# Substitutions in a minibinder against a glutamate--tRNA ligase family protein

Our target was a glutamate--tRNA ligase family protein from Bacilli, possibly a single domain of it.

Target sequence: GGEPYTIRMRVPENVTYEFEDLVRGPVTFESKDIGDWVLVKANGIPTYNYAVVLDDHFMEISHVFRGEEHLSNTPKQMMIFDAFGWEYPRFGHMTLIIN

Starting binder: MLRKLEVTVTFMKDDDGDPIRVFSSSAEIEIPEDATLDEFLSAVEEAMFQALAEIPENGSLPNLDPELAKELKEDPDAFYFRYKSGLELAVRLV

Modelled complex:
């Protein structure tokens, strides 16, 4: 087609996303708390979570550590890994205080 | 027996959904194959600070303004604390 368009991730209903965070222990998110979100903008650029997943996968990353502010990004990234059939890295979400 | 880890620290801003890479730097570190989780996490942190130390101070990184580079050079621990929301540590097992 001749028109630009976005690609959105449609979040499945009634799904629980679970992972064992290396720092925080078990974490769960319910899909109902995650709205549909933009995967690729109309200009063809992947959004933040998609870009991160692509980088992590192709860099063969086994572990990801980031600030706790990113905890809610984890289920979005898991959806992307799932869509490609890729294995997740191990996640660790750090507290606000450096030791 | 030792194994090698490559730790990449990336500072990336989320500018209204647009990923802006401010810098990315890597360091390698060796740990025992039988390292505990705590030893693994400590090694990753150590490698992070090694990688941060390698970042240029000036405009060779177009998205890294000189004030930010100065903060990083002067006190990497304080930089980490202040800017950790934009930092990601990615570990690759070699």
């Amino acid at each position: 087609g001749g028109e630009p368009y976005t690609i959105r991730m449609r979040v499945p209903e009634n799904v629980t996303y679970e992972f064992e965070d290396l720092v925080r222990g078990p974490v769960t998110f319910e899909s109902k708390d995650i709205g549909d979100w933009v995967l690729v903008k109309a200009n063809g650029i992947p959004t933040y979570n998609y870009a991160v997943v692509l980088d992590d996968h192709f860099m063969e990353i086994s572990h990801v550590f980031r600030g706790e502010e990113h905890l809610s990004n984890t289920p979005k990234q898991m959806m992307i890994f799932d869509a490609f059939g890729w294995e997740y890295p191990r996640f660790g979400h750090m507290t606000l205080i450096i030791n | 027996m030792l194994r090698k880890l490559e730790v990449t620290v990336t500072f990336m801003k989320d500018d209204d959904g647009d990923p802006i890479r401010v810098f990315s730097s890597s360091a390698e570190i060796e740990i025992p194959e039988d390292a505990t989780l705590d030893e693994f996490l400590s090694a990753v942190e150590e490698a992070m600070f090694q990688a941060l130390a390698e970042i240029p101070e000036n405009g060779s990184l177009p998205n890294l303004d000189p004030e930010l580079a100065k903060e990083l050079k002067e006190d990497p621990d304080a930089f980490y604390f202040r800017y950790k929301s934009g930092l990601e540590l990615a570990v690759r097992l070699v």

However plausible they seem, all the structures and binding effects here were computed, not measured.

## A loop and the first helix

Once G17->V was introduced, the binder was predicted to be neither tighter nor weaker. This loop glycine had made a backbone-to-backbone hydrogen bond with target Y48, whereas the valine's backbone bonded to target K41. That may have been an even trade, and the starting design remained the running best.

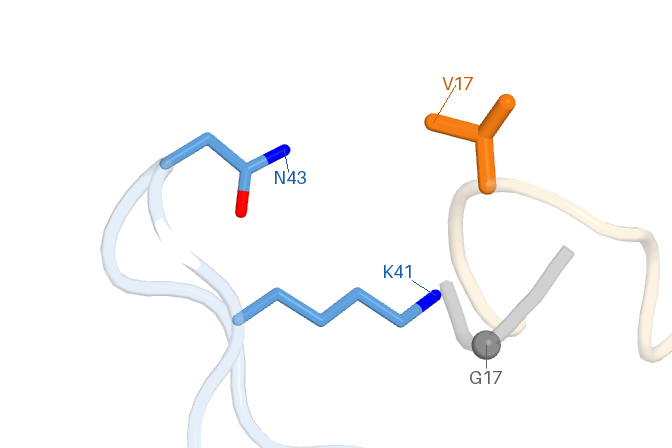
G17->V near target K41 and N43, with the old binder laid onto the new pose, the old side chain gray, the new one orange and target residues blue. Each close-up shows one of several predicted models, with close polar atoms joined by dashes; the description keeps to bonds found in a majority of the models.

In the next mutant, F40->Y reduced predicted binding. From the binder's first helix, phenylalanine had rested against target H63 and F65, and tyrosine kept only F65. Contacts shifted elsewhere too, but the added hydroxyl may have suited this largely nonpolar spot poorly.

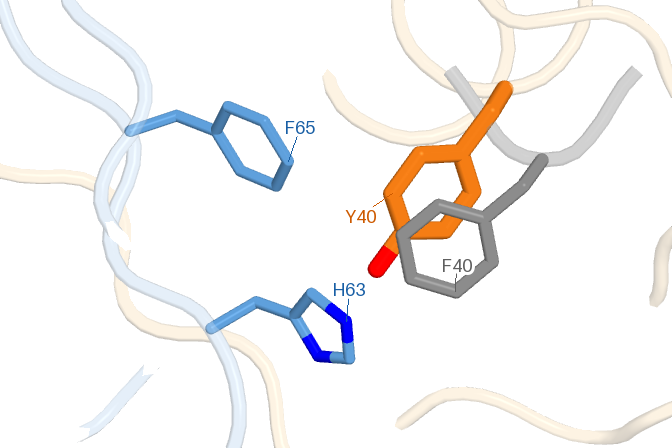
F40->Y beside target H63 and F65.

## The end of the third strand

Carrying V91->W, the binder was expected to bind far less readily. Valine had hydrogen-bonded through its backbone to target S62 and H63, as paired strands do, while lying against H63 and F65. Tryptophan gave no reliable model of the complex, perhaps because its double ring could not fit with the strands paired.

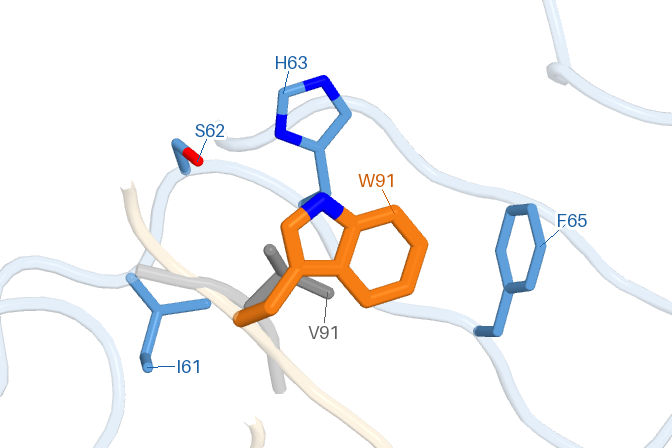
V91->W with target I61, S62, H63 and F65.

When L93->F was made, predicted recognition of the target deteriorated. Leucine, near the binder's C-terminus, had nestled against target S62 and H63, which phenylalanine merely grazed. A rigid ring apparently followed this surface less well than a branched chain.

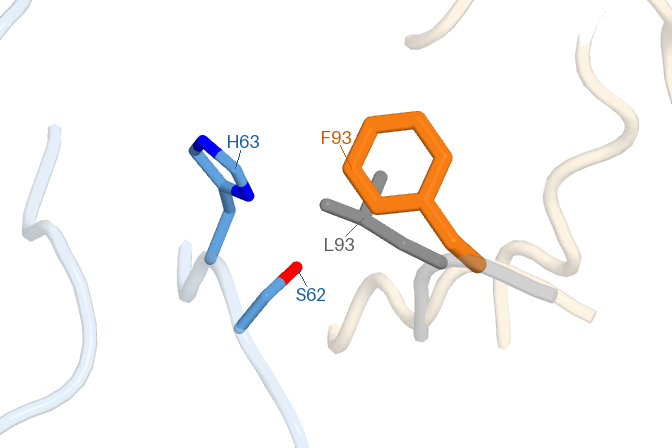
L93->F beside target S62 and H63.

Once R92->L was introduced, the design became a far weaker binder in the prediction. Arginine had leaned on target E60, and with leucine the binder could not be placed with confidence. A long, positive side chain plausibly suited that acidic neighbor, although no salt bridge had been modelled.

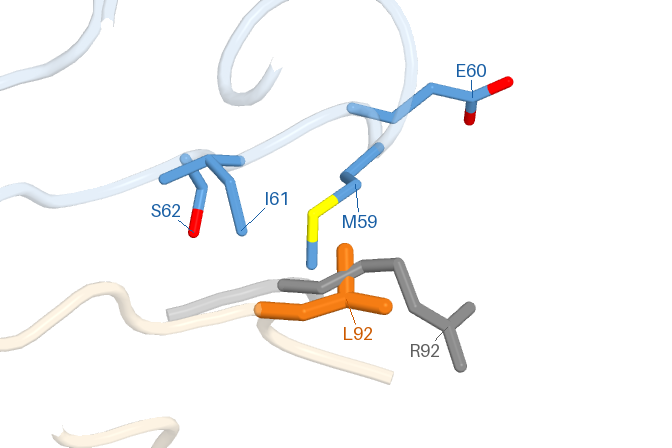
R92->L with target M59, E60, I61 and S62.

## Where the third helix meets the third strand

In this binder, G86->F boosted predicted binding. Neither residue kept a lasting contact with the target, so contacts did not explain the gain. Position 86 lay in the binder's third helix, and since flexible glycine tends to destabilize helices, replacing it may have steadied the fold. This mutant became the running best, and the following substitutions were made on top of it.

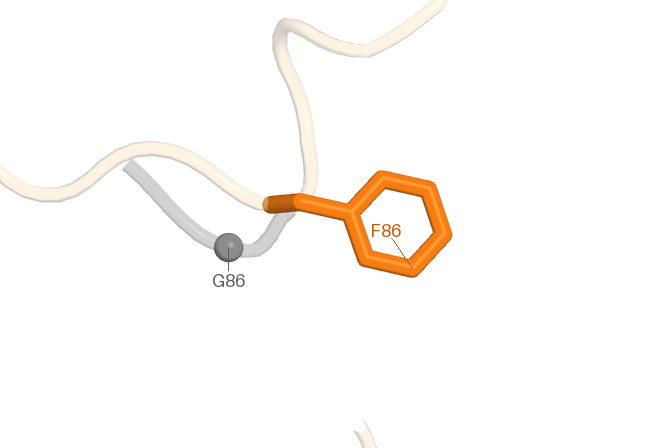
G86->F, with no target residue close enough to be drawn.

With L87->I added, the binder was expected to bind much as before. At the start of the third strand, leucine had only brushed target F65, R66 and G67, and isoleucine brushed just R66. There was probably little to lose, and the running best kept leucine.

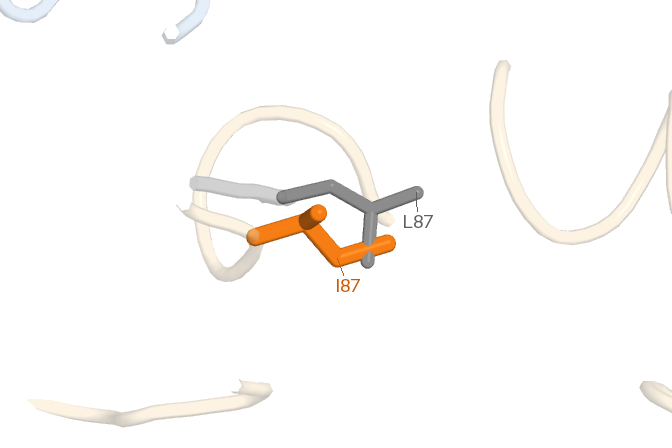
L87->I, with no target residue within drawing distance.

When F81->H was made, predicted recognition continued essentially unaltered. In the running best, this third-helix phenylalanine only skimmed target I97, and histidine lay just as lightly against target L96, I98 and N99. Such glancing contact seemed to tolerate either ring, and the substitution was not kept.

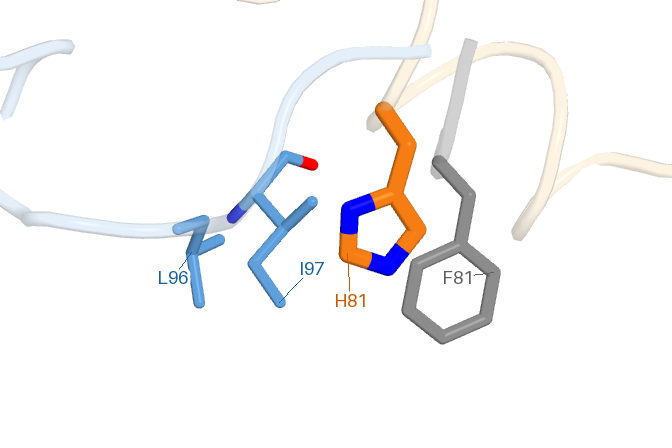
F81->H near target L96 and I97.

## Along the third strand

Once A90->Q was introduced, the modelled binder was neither tighter nor weaker, so alanine stayed. Both residues sat against target I61, and glutamine's longer, polar side chain found no additional partner.

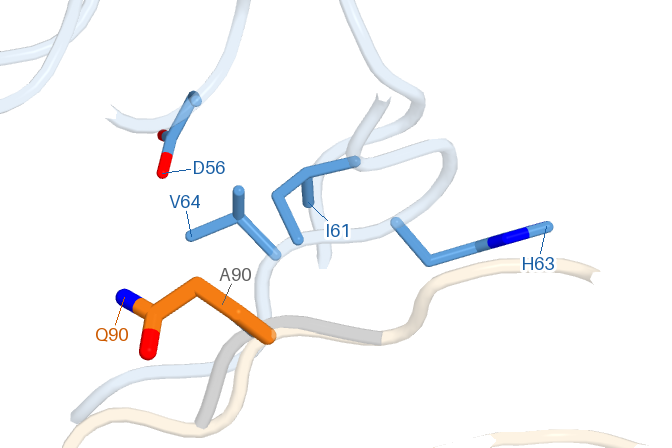
A90->Q with target D56, I61, H63 and V64.

One position earlier, L89->F reduced predicted binding. Phenylalanine preserved leucine's backbone hydrogen bond and packing with target F65, and even reached target M94. Binder R92, however, lost touch with target E60. Making room for the ring may have disturbed the strand farther along, outweighing the new contact.

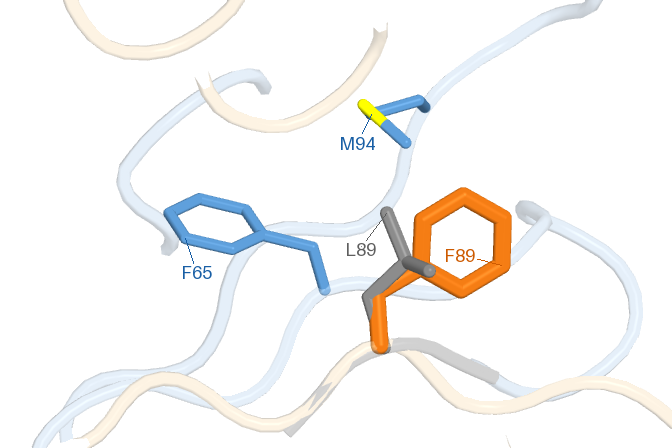
L89->F beside target F65 and M94.

Carrying E88->W, the binder was expected to bind far less readily. Glutamate had formed a salt bridge with target R66 and a hydrogen bond to target Y48, while lying against V64 and R66. Tryptophan exchanged all of that for contact with target V52. It also removed a negative charge close to target D56, and binder K84 gained a salt bridge with target E69, but neither apparently made up for the lost polar network.

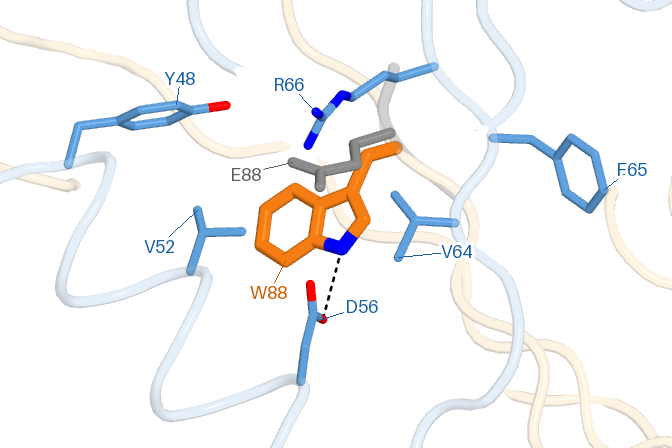
E88->W among target Y48, V52, D56, V64, F65 and R66.

## The first and third helices

When L41->N was made, predicted recognition deteriorated sharply. Leucine had joined its first-helix neighbors F40 and V44 around target F65, and the asparagine mutant yielded no trustworthy bound arrangement. A polar amide probably disrupted this hydrophobic cluster, the binder's own fold, or both.

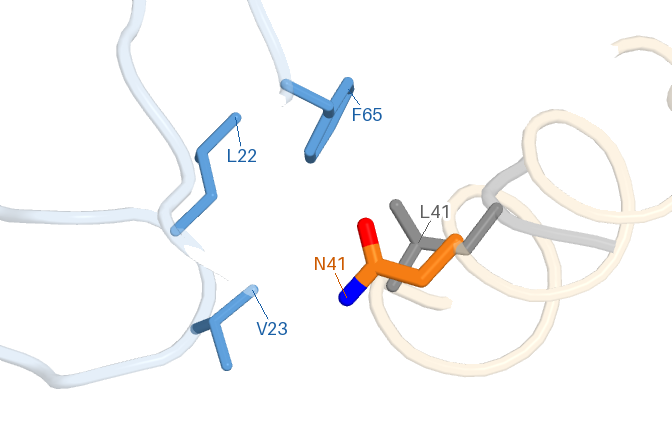
L41->N with target L22, V23 and F65.

Once F86->L was introduced, the binder was computed to be about as tight as the running best, which retained F86. Leucine, like phenylalanine, had no persistent target partner. This fitted the idea that the earlier gain came from replacing glycine with a better helix former, with no special need for a ring.

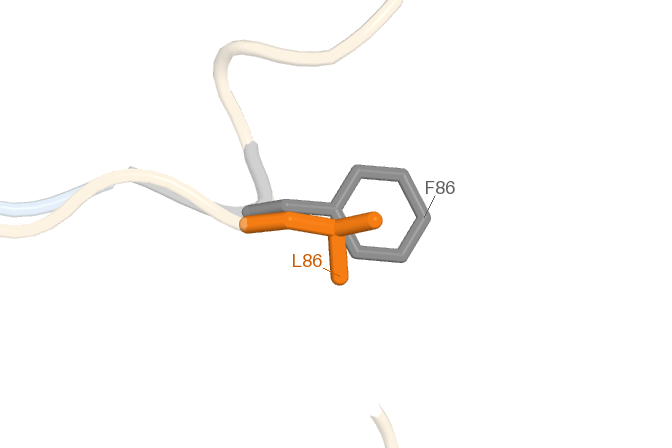
F86->L, with no target residue near enough to appear.

## Across the binder's strands

In the second strand, R21->K did not appreciably alter predicted binding. Arginine had made a salt bridge with target D55, while lysine held no stable contact. The bridge therefore seemed to contribute little, as often happens when water competes for charged groups. Arginine remained.

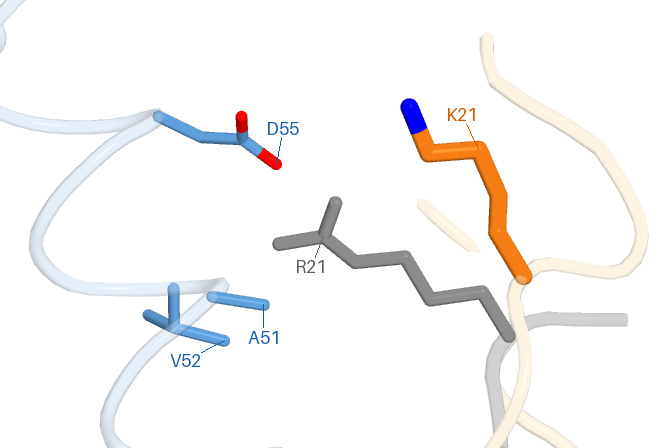
R21->K near target A51, V52 and D55.

Given A90->S, the binder was expected to bind about as readily as before, and the running best stood. Serine rested on target I61 just as alanine and glutamine had, suggesting that this third-strand position had some latitude in size and polarity.

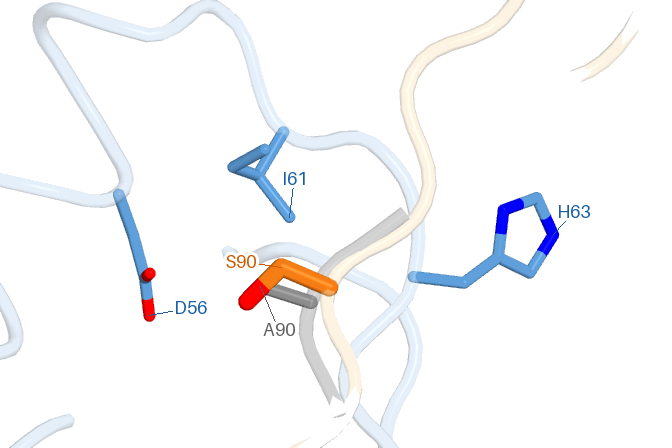
A90->S with target D56, I61 and H63.

When V91->L was made, predicted recognition deteriorated severely. Leucine retained the backbone bonds to target S62 and H63 and the packing against H63 and F65. Only the contact between binder L93 and target S62 disappeared, which hardly explained so large a drop. Since tryptophan had also fared badly, the position seemed to call for valine's compact, strand-favoring shape.

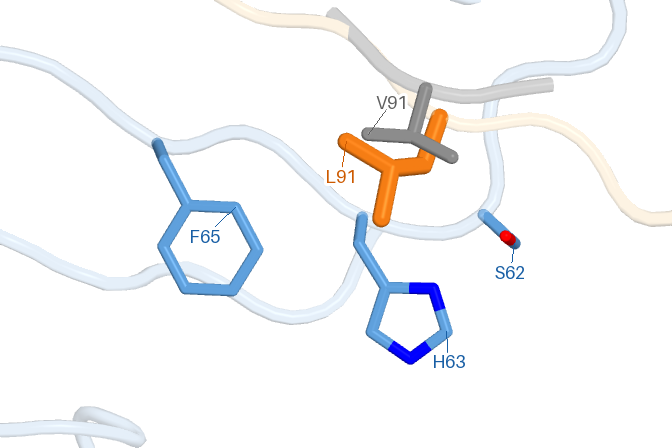
V91->L beside target S62, H63 and F65.

Once M12->F was introduced, the design became a tighter binder in the prediction. From the first strand, methionine had touched target Y48, and phenylalanine kept that contact while adding target V52. Its broad ring probably covered this hydrophobic patch more fully, and the substitution was kept.

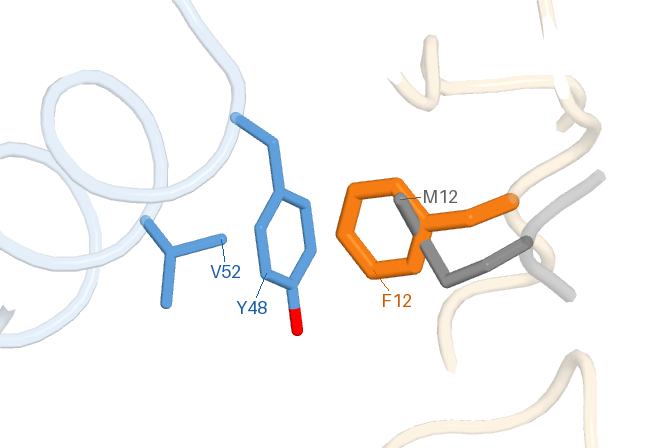
M12->F beside target Y48 and V52.

## The whole interface

The best design overall combined G86->F with M12->F and was predicted to bind far better than the starting binder, with a confidently modelled interface.

Final binder: MLRKLEVTVTFFKDDDGDPIRVFSSSAEIEIPEDATLDEFLSAVEEAMFQALAEIPENGSLPNLDPELAKELKEDPDAFYFRYKSFLELAVRLV

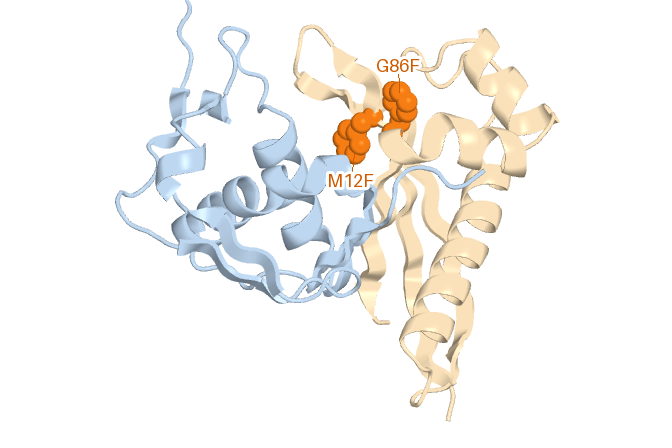
The whole final complex, with the target pale blue, the binder pale orange and the side chains that differ from the start as orange spheres.

So what did this target want? The predictions favored a binder strand paired through L89 and V91 with the backbone of target S62, H63 and F65, and nonpolar side chains at binder positions 40, 41 and 44 gathered around target F65. Along that strand they preferred valine at 91, leucine at 89 and 93, glutamate at 88 facing target R66 and Y48, and arginine at 92 beside target E60. They also favored phenylalanine at binder position 12, over target Y48 and V52, and phenylalanine or leucine in place of the helical glycine at 86. Binder positions 17, 21, 81, 87 and 90 tolerated the substitutions tried.

The predictions argued against bulkier or differently branched side chains at binder positions 89, 91 and 93, against added polarity at 40 and 41, and against trading the charges at 88 and 92 for hydrophobic groups.